User: The target is an archaeal polymerase beta nucleotidyltransferase domain-containing protein.

Target sequence: MSQINYNIFQELEKQDNHIRGLAKALRTNQTTIARKATELEKQNILDYREEGRNKVYFIRKSLESHEYRKIVELYKILEIIKKYPRLRQIIEKVQANEEINLALIFGSYAKMSIDKDSDIDLYLETENKEIKKLIEFSDSKLSIKIGKFDKEMPLIKEIIKSHIIIKGVDRYFELVH

Starting minibinder sequence: GFADWSDEELEDFLDYMLVDAVKYGDEELIGAIERVYPMVGAAEPAEVAAAVEEAFQLYQRRRRARARRRQ

Computed backbone of the complex, before any changes:
Amino acid sequence: MSQINYNIFQELEKQDNHIRGLAKALRTNQTTIARKATELEKQNILDYREEGRNKVYFIRKSLESHEYRKIVELYKILEIIKKYPRLRQIIEKVQANEEINLALIFGSYAKMSIDKDSDIDLYLETENKEIKKLIEFSDSKLSIKIGKFDKEMPLIKEIIKSHIIIKGVDRYFELVH
Amino acid sequence: GFADWSDEELEDFLDYMLVDAVKYGDEELIGAIERVYPMVGAAEPAEVAAAVEEAFQLYQRRRRARARRRQ
Repeated sequence: MSQINYNIFQELEKQDNHIRGLAKALRTNQTTIARKATELEKQNILDYREEGRNKVYFIRKSLESHEYRKIVELYKILEIIKKYPRLRQIIEKVQANEEINLALIFGSYAKMSIDKDSDIDLYLETENKEIKKLIEFSDSKLSIKIGKFDKEMPLIKEIIKSHIIIKGVDRYFELVH
Repeated sequence: GFADWSDEELEDFLDYMLVDAVKYGDEELIGAIERVYPMVGAAEPAEVAAAVEEAFQLYQRRRRARARRRQ
């Protein structure tokens, strides 16, 4: 299930760009990008500015873009399960646990750049440290970090840069502003 | 004219017209612009310039038509 509009949004989260740059990044043609970017503009999700002869798209600061960002995070769950089906049971177990407030996949799995020896890096926000054992039992590749979501910590800065939110999307955005 | 423009400048201009054409749902203009992209960097400069000029003239006619409807 490929949704080019979500992928356009993801690219613009990295940097502002024009239709040719987006077409190259997503390996598609300018017309496809132009149609989807215009749809997102009409939905108040994107806007553009003129730089020379280019229309440079960016994510508009709006209610619609804020909500769309949450949708894109949920879509990333579908992408990672499609690519790494073993994650389905892990994600289900995490989502079902009411003591977990926030859960993020980070590291090589979040970047979709794993090798055979890659650990599944998972951050949990929870008051119950015993949850680490419970969840790690389900898959030997799991490497779980439990701790305070402190934006000054190097681990949390890494997670903010590259992650997949598998539980607590509203809480995540409250924590990062 | 367009014969002096670099490939990048020509593509930027085509992109500019394309976004506008898409905004207004102008499928004929979109098609006209799309036919020029593969020529950039591949066809003779004079041939590319003529094709870009033709697309630009259609683009201008459509802009004039839209402006007239507002009056």

All structures and binding effects discussed here are computed predictions, not measurements.

The first mutant combines E11P and D15E in the binder's first helix. E11 rests against target R20, while D15 forms a salt bridge with R20 and touches target I19. What happens?

Expert: The pair is predicted to be strongly deleterious, and no reliable binding pose emerges. Proline lacks a backbone amide hydrogen and may distort the helix, while the longer glutamate may misplace the charge facing R20. Either could be responsible.

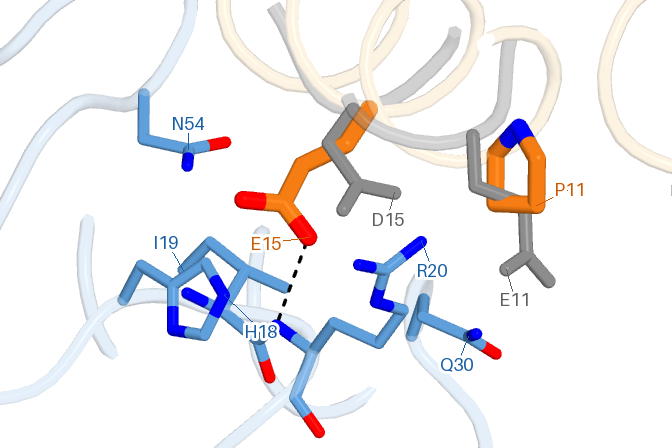
D15E and E11P near target I19 and R20, with old side chains in gray, new ones in orange and target residues in blue. Each close-up shows one of several predicted models, with close polar atoms joined by dashes; some don't hold up in repeat predictions, and the text doesn't count them.

User: What about E11Q alone, changing the glutamate that lies against target R20?

Expert: This is a predicted gain, and it becomes the best design so far. Q11 still leans on R20, so the contacts do not explain the improvement. Binder D12 and D15 already pair with that arginine, and a neutral side chain of similar size may ease the crowding of negative charges.

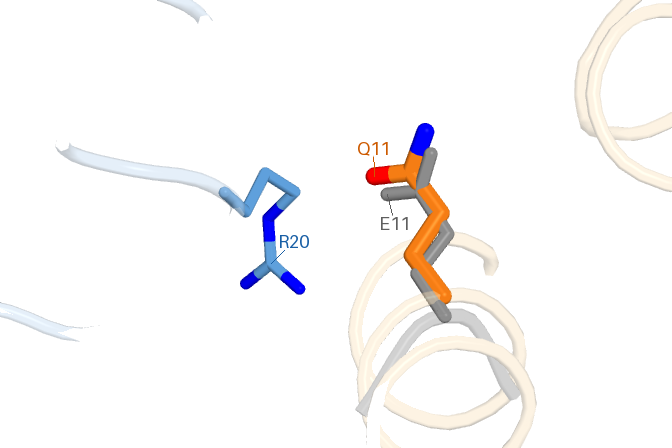
E11Q beside target R20.

User: With Q11 in place, how do Y16H and L18D fare? Y16 lies against target K55, and L18 against target Q30, T31 and A34.

Expert: The mutant is far less likely to bind, by the model, which cannot place it with confidence. Burying aspartate where leucine covers a target helix is probably costly, though the smaller ring at position 16 could contribute too.

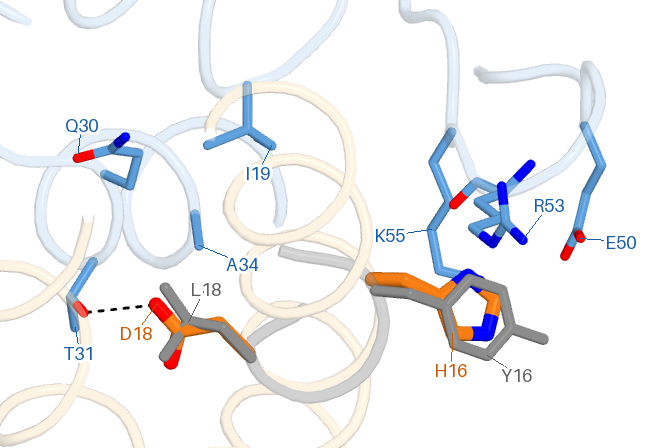
L18D and Y16H with target Q30, T31, A34 and K55.

User: Next come D12E, Y16K and E27R. D12 has a salt bridge to target R20, Y16 touches target K55, and E27, in the second helix, has a salt bridge to target R35.

Expert: Together they give a large predicted loss, with no dependable pose. Two of the mutations bring positive charge toward positive target residues, so repulsion is a reasonable guess, but their separate effects are unknown.

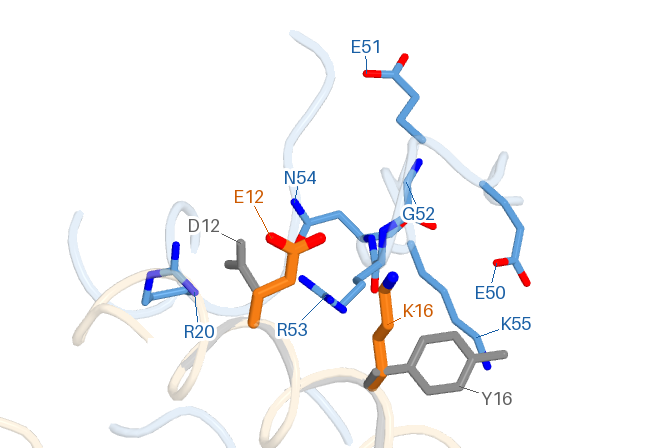
D12E and Y16K laid onto the earlier design's pose, near target R20, R53 and K55.

User: Binder E34, also in the second helix, touches target T31 and hydrogen bonds to it. What does E34Y do?

Expert: It is predicted to destabilize the complex severely, leaving the binding mode uncertain. This mutation stands alone, so position 34 is clearly sensitive in the model. A bulky, rigid ring probably cannot reproduce the flexible glutamate's fit against the threonine hydroxyl.

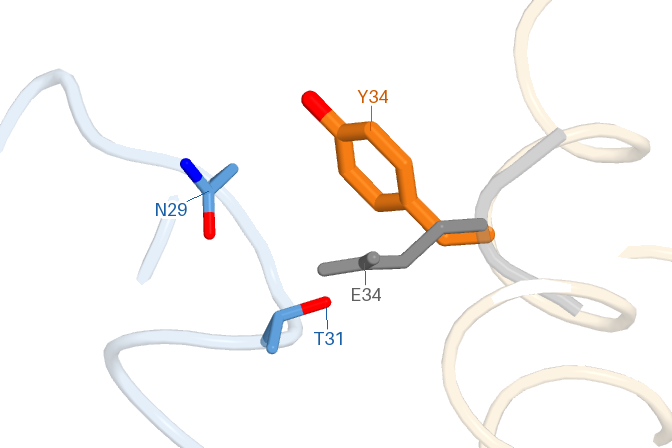
E34Y near target N29 and T31.

User: And E44D? That binder residue sits in a loop and has no lasting contact with the target.

Expert: The change is predicted to be neutral and is not kept. D44 also stays clear of the target, as expected for a conservative swap away from the interface. Elsewhere, binder D12 picks up a contact with target N54, to no evident benefit.

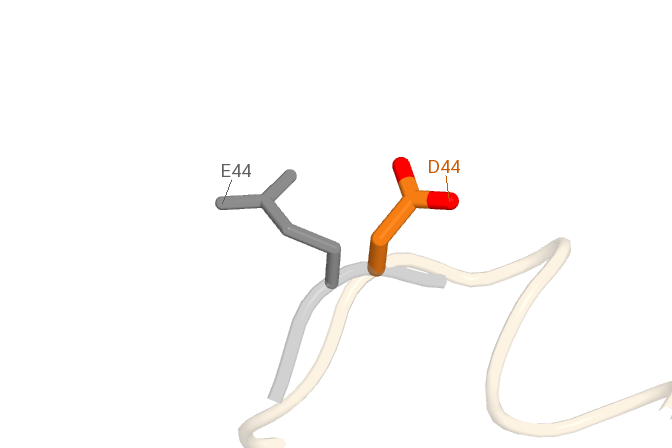
E44D, with no target residue close enough to be drawn.

User: Consider E9Y, Q11L and I30E. E9 grazes target R53, Q11 rests on target R20, and I30 only brushes target T31 and R35.

Expert: This mutant is far inferior by the score, and the model finds no convincing way to dock it. I30 may help hold the binder's helices together, a job glutamate does poorly. Losing two polar side chains near target arginines could also matter.

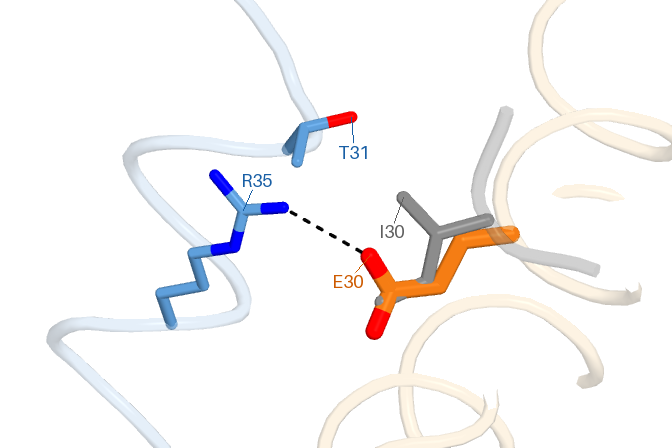
I30E near target T31 and R35.

User: How about D12W with V19K? D12 pairs with target R20, and V19 nestles against target I19 and K55.

Expert: The model makes binding much less likely and settles on no trustworthy pose. Tryptophan cannot form the salt bridge, and lysine brings a positive charge to a greasy spot beside another lysine. Both are plausible causes.

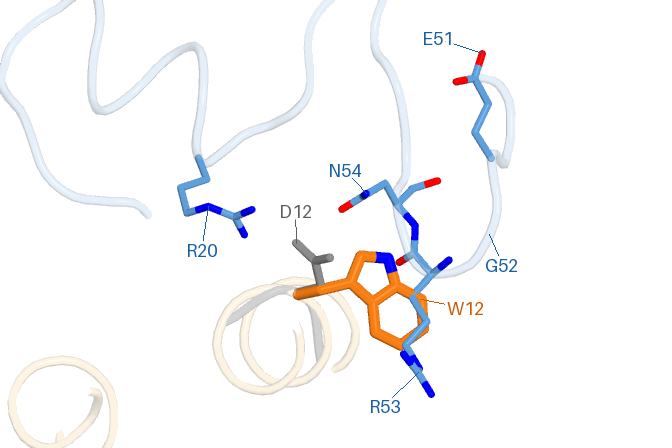
D12W laid onto the earlier design's pose, near target R20, R53 and N54.

User: Another mutant has Y16K, V22Y and I30Q. Y16 contacts target K55, V22 sits against target A34, R35 and T38, and I30 lightly touches target T31 and R35.

Expert: The combination is predicted to be highly deleterious, with its placement unresolved. Tyrosine may be too large for the space valine fills against the target helix. Lysine near K55 and a polar residue at position 30 are also suspects.

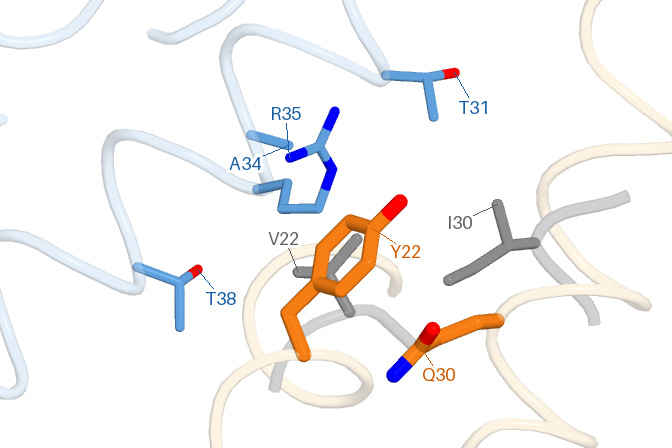
V22Y and I30Q with target T31, A34, R35 and T38.

User: What if Q11A shortens the side chain resting on target R20?

Expert: That is a predicted loss, so Q11 stays. A11 still touches R20, and binder D12 gains a hydrogen bond and packing with target N54, yet these do not compensate. Removing the original charge is apparently not enough, and glutamine's length or polar amide probably helps.

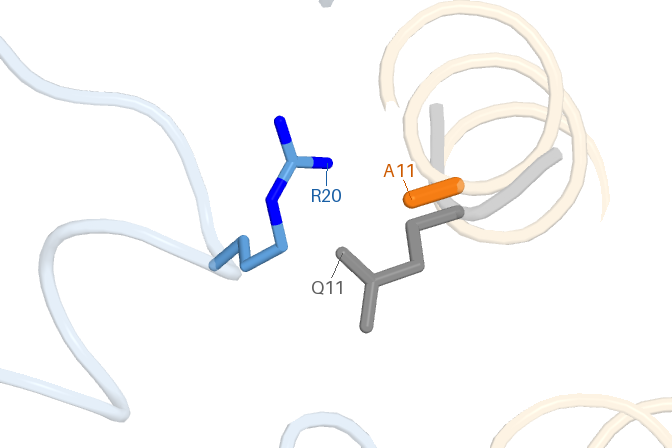
Q11A beside target R20.

User: Binder D20, in the first helix, only just reaches target K55. What comes of D20E?

Expert: The score is essentially unchanged, and D20 is retained. The longer E20 does form a salt bridge with K55. An exposed ion pair may gain little once the costs of shedding water and ordering flexible side chains are paid.

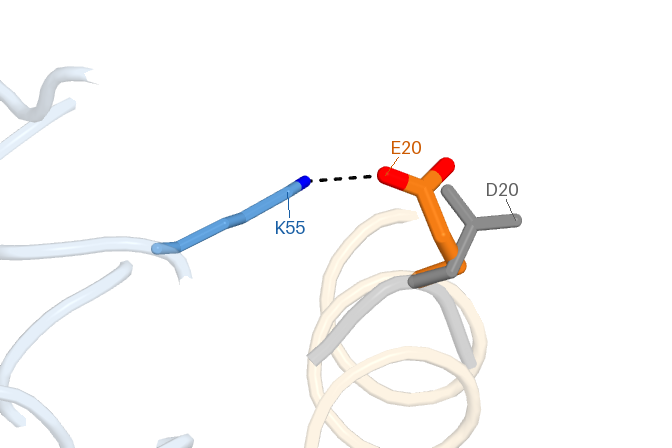
D20E beside target K55.

User: Now take F13T, K23L and E34Q. F13 has no persistent target contact, K23 skims target T38, K42 and Y48, and E34 hydrogen bonds to target T31.

Expert: They are predicted to destabilize the complex greatly. Q34 keeps both the hydrogen bond and the packing with T31, T13 grazes target R53, and L23 still skims T38 and K42. These small shifts do not explain the loss. Threonine may weaken the first helix, or the charge at position 34 may matter.

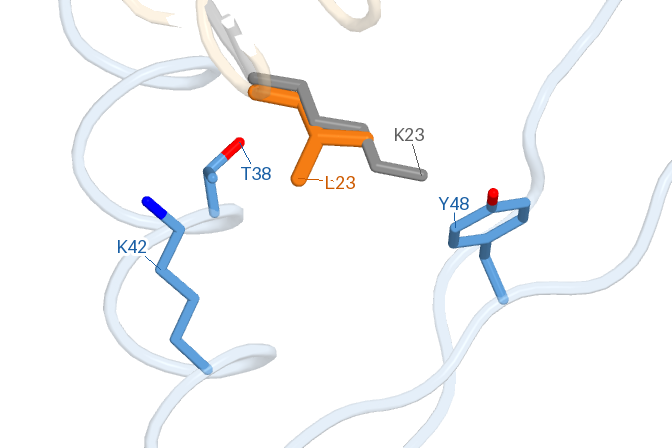
K23L near target T38, K42 and Y48.

User: What about Y16E with A32M? Y16 lies against target K55, while A32, in the second helix, makes no regular contact with the target.

Expert: The pair is predicted to be beneficial and joins Q11 in the best design so far. E16 forms a salt bridge with target R53, and binder D12 and F13 now also touch that loop arginine. M32 remains off the interface. The new charge pairing is a likely reason, though methionine could help within the binder.

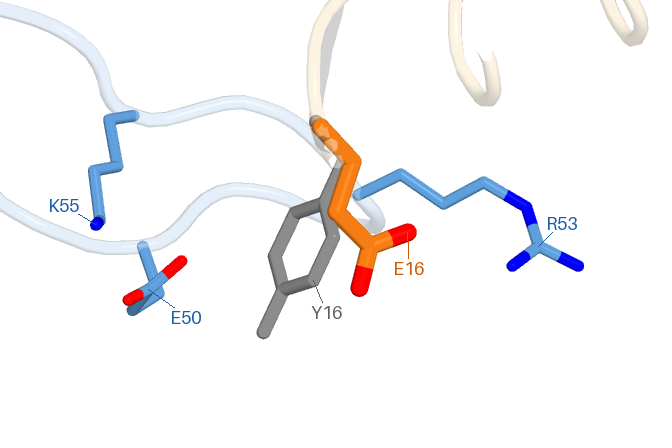
Y16E among target E50, R53 and K55.

User: From there, how do F13L, E16Y and R35A do? F13 now touches target R53, E16 pairs with it, and the binder's own R35 has no stable target contact.

Expert: This mutant is superior by the score, and all three mutations carry forward. The restored Y16 hydrogen bonds to target E50 and lies against E50 and K55. L13 and A35 make no steady target contact, and binder D12 loses its contact with R53. Meanwhile, binder E9 forms a salt bridge with R53, and binder D20 forms one with K55.

With E9 taking over R53, tyrosine may be free to serve the neighboring strand. Since Y16 was there originally, the advantage probably depends on the surrounding changes, though none is isolated.

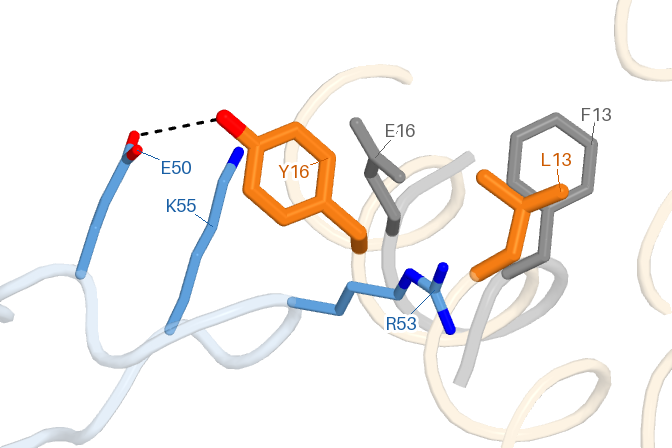
E16Y and F13L with target E50, R53 and K55.

User: On that design, what do V19L and E27Y do? V19 touches target I19 and K55, and E27 has its salt bridge to target R35.

Expert: The result is a large predicted loss. L19 keeps valine's partners and also reaches target A34 and Y57, but Y27 loses steady contact with the target. Binder Y16 no longer packs against E50, and the bridge from binder D20 to K55 disappears. Leucine may nudge the helix out of place, or the missing E27 charge may dominate.

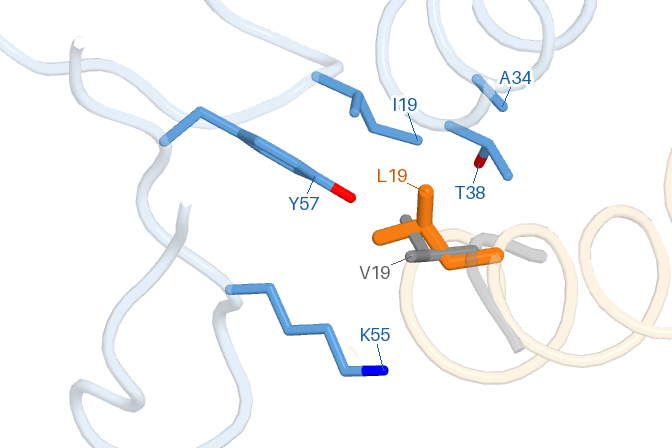
V19L among target I19, A34, K55 and Y57.

User: Which design is best overall?

Expert: It is the one carrying E11Q, F13L, A32M and R35A, with tyrosine back at position 16. It is far superior to the start by the score, and its interface is confidently predicted.

Final sequence: GFADWSDEELQDLLDYMLVDAVKYGDEELIGMIEAVYPMVGAAEPAEVAAAVEEAFQLYQRRRRARARRRQ

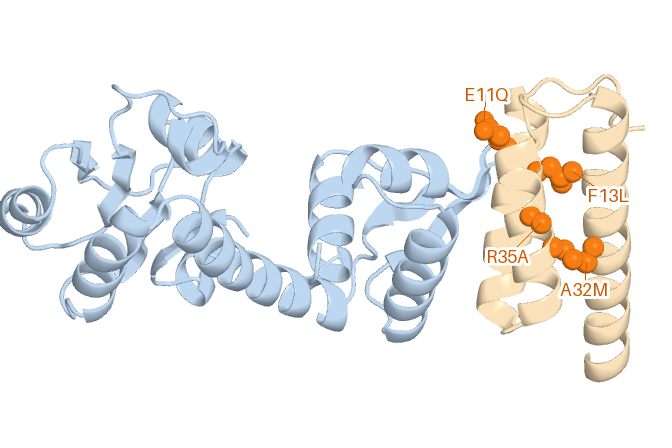
The whole final complex, with the target in pale blue, the binder in pale orange and side chains that differ from the start as orange spheres.

User: What does this target want from a binder?

Expert: The predictions favor a compact hydrophobic center, with binder L18, V19 and V22 covering target I19, A34 and T38. Around it, acidic side chains meet the target's positive charges: D12 and D15 pair with R20, E9 with R53, D20 with K55, and E27 with R35. At the edges, binder W5 rests on target R53 and binder Y37 on target Q30.

Single mutations favor glutamine over glutamate or alanine at position 11, and glutamate over tyrosine at position 34, facing target T31. Position 16 accepts tyrosine or glutamate, depending on its neighbors.

Combined mutants suggest, less firmly, avoiding proline in the first helix, charge or extra bulk in the hydrophobic center, polar replacements for binder I30, and positive residues facing the target's arginines and lysines. An added contact alone does not ensure a predicted gain.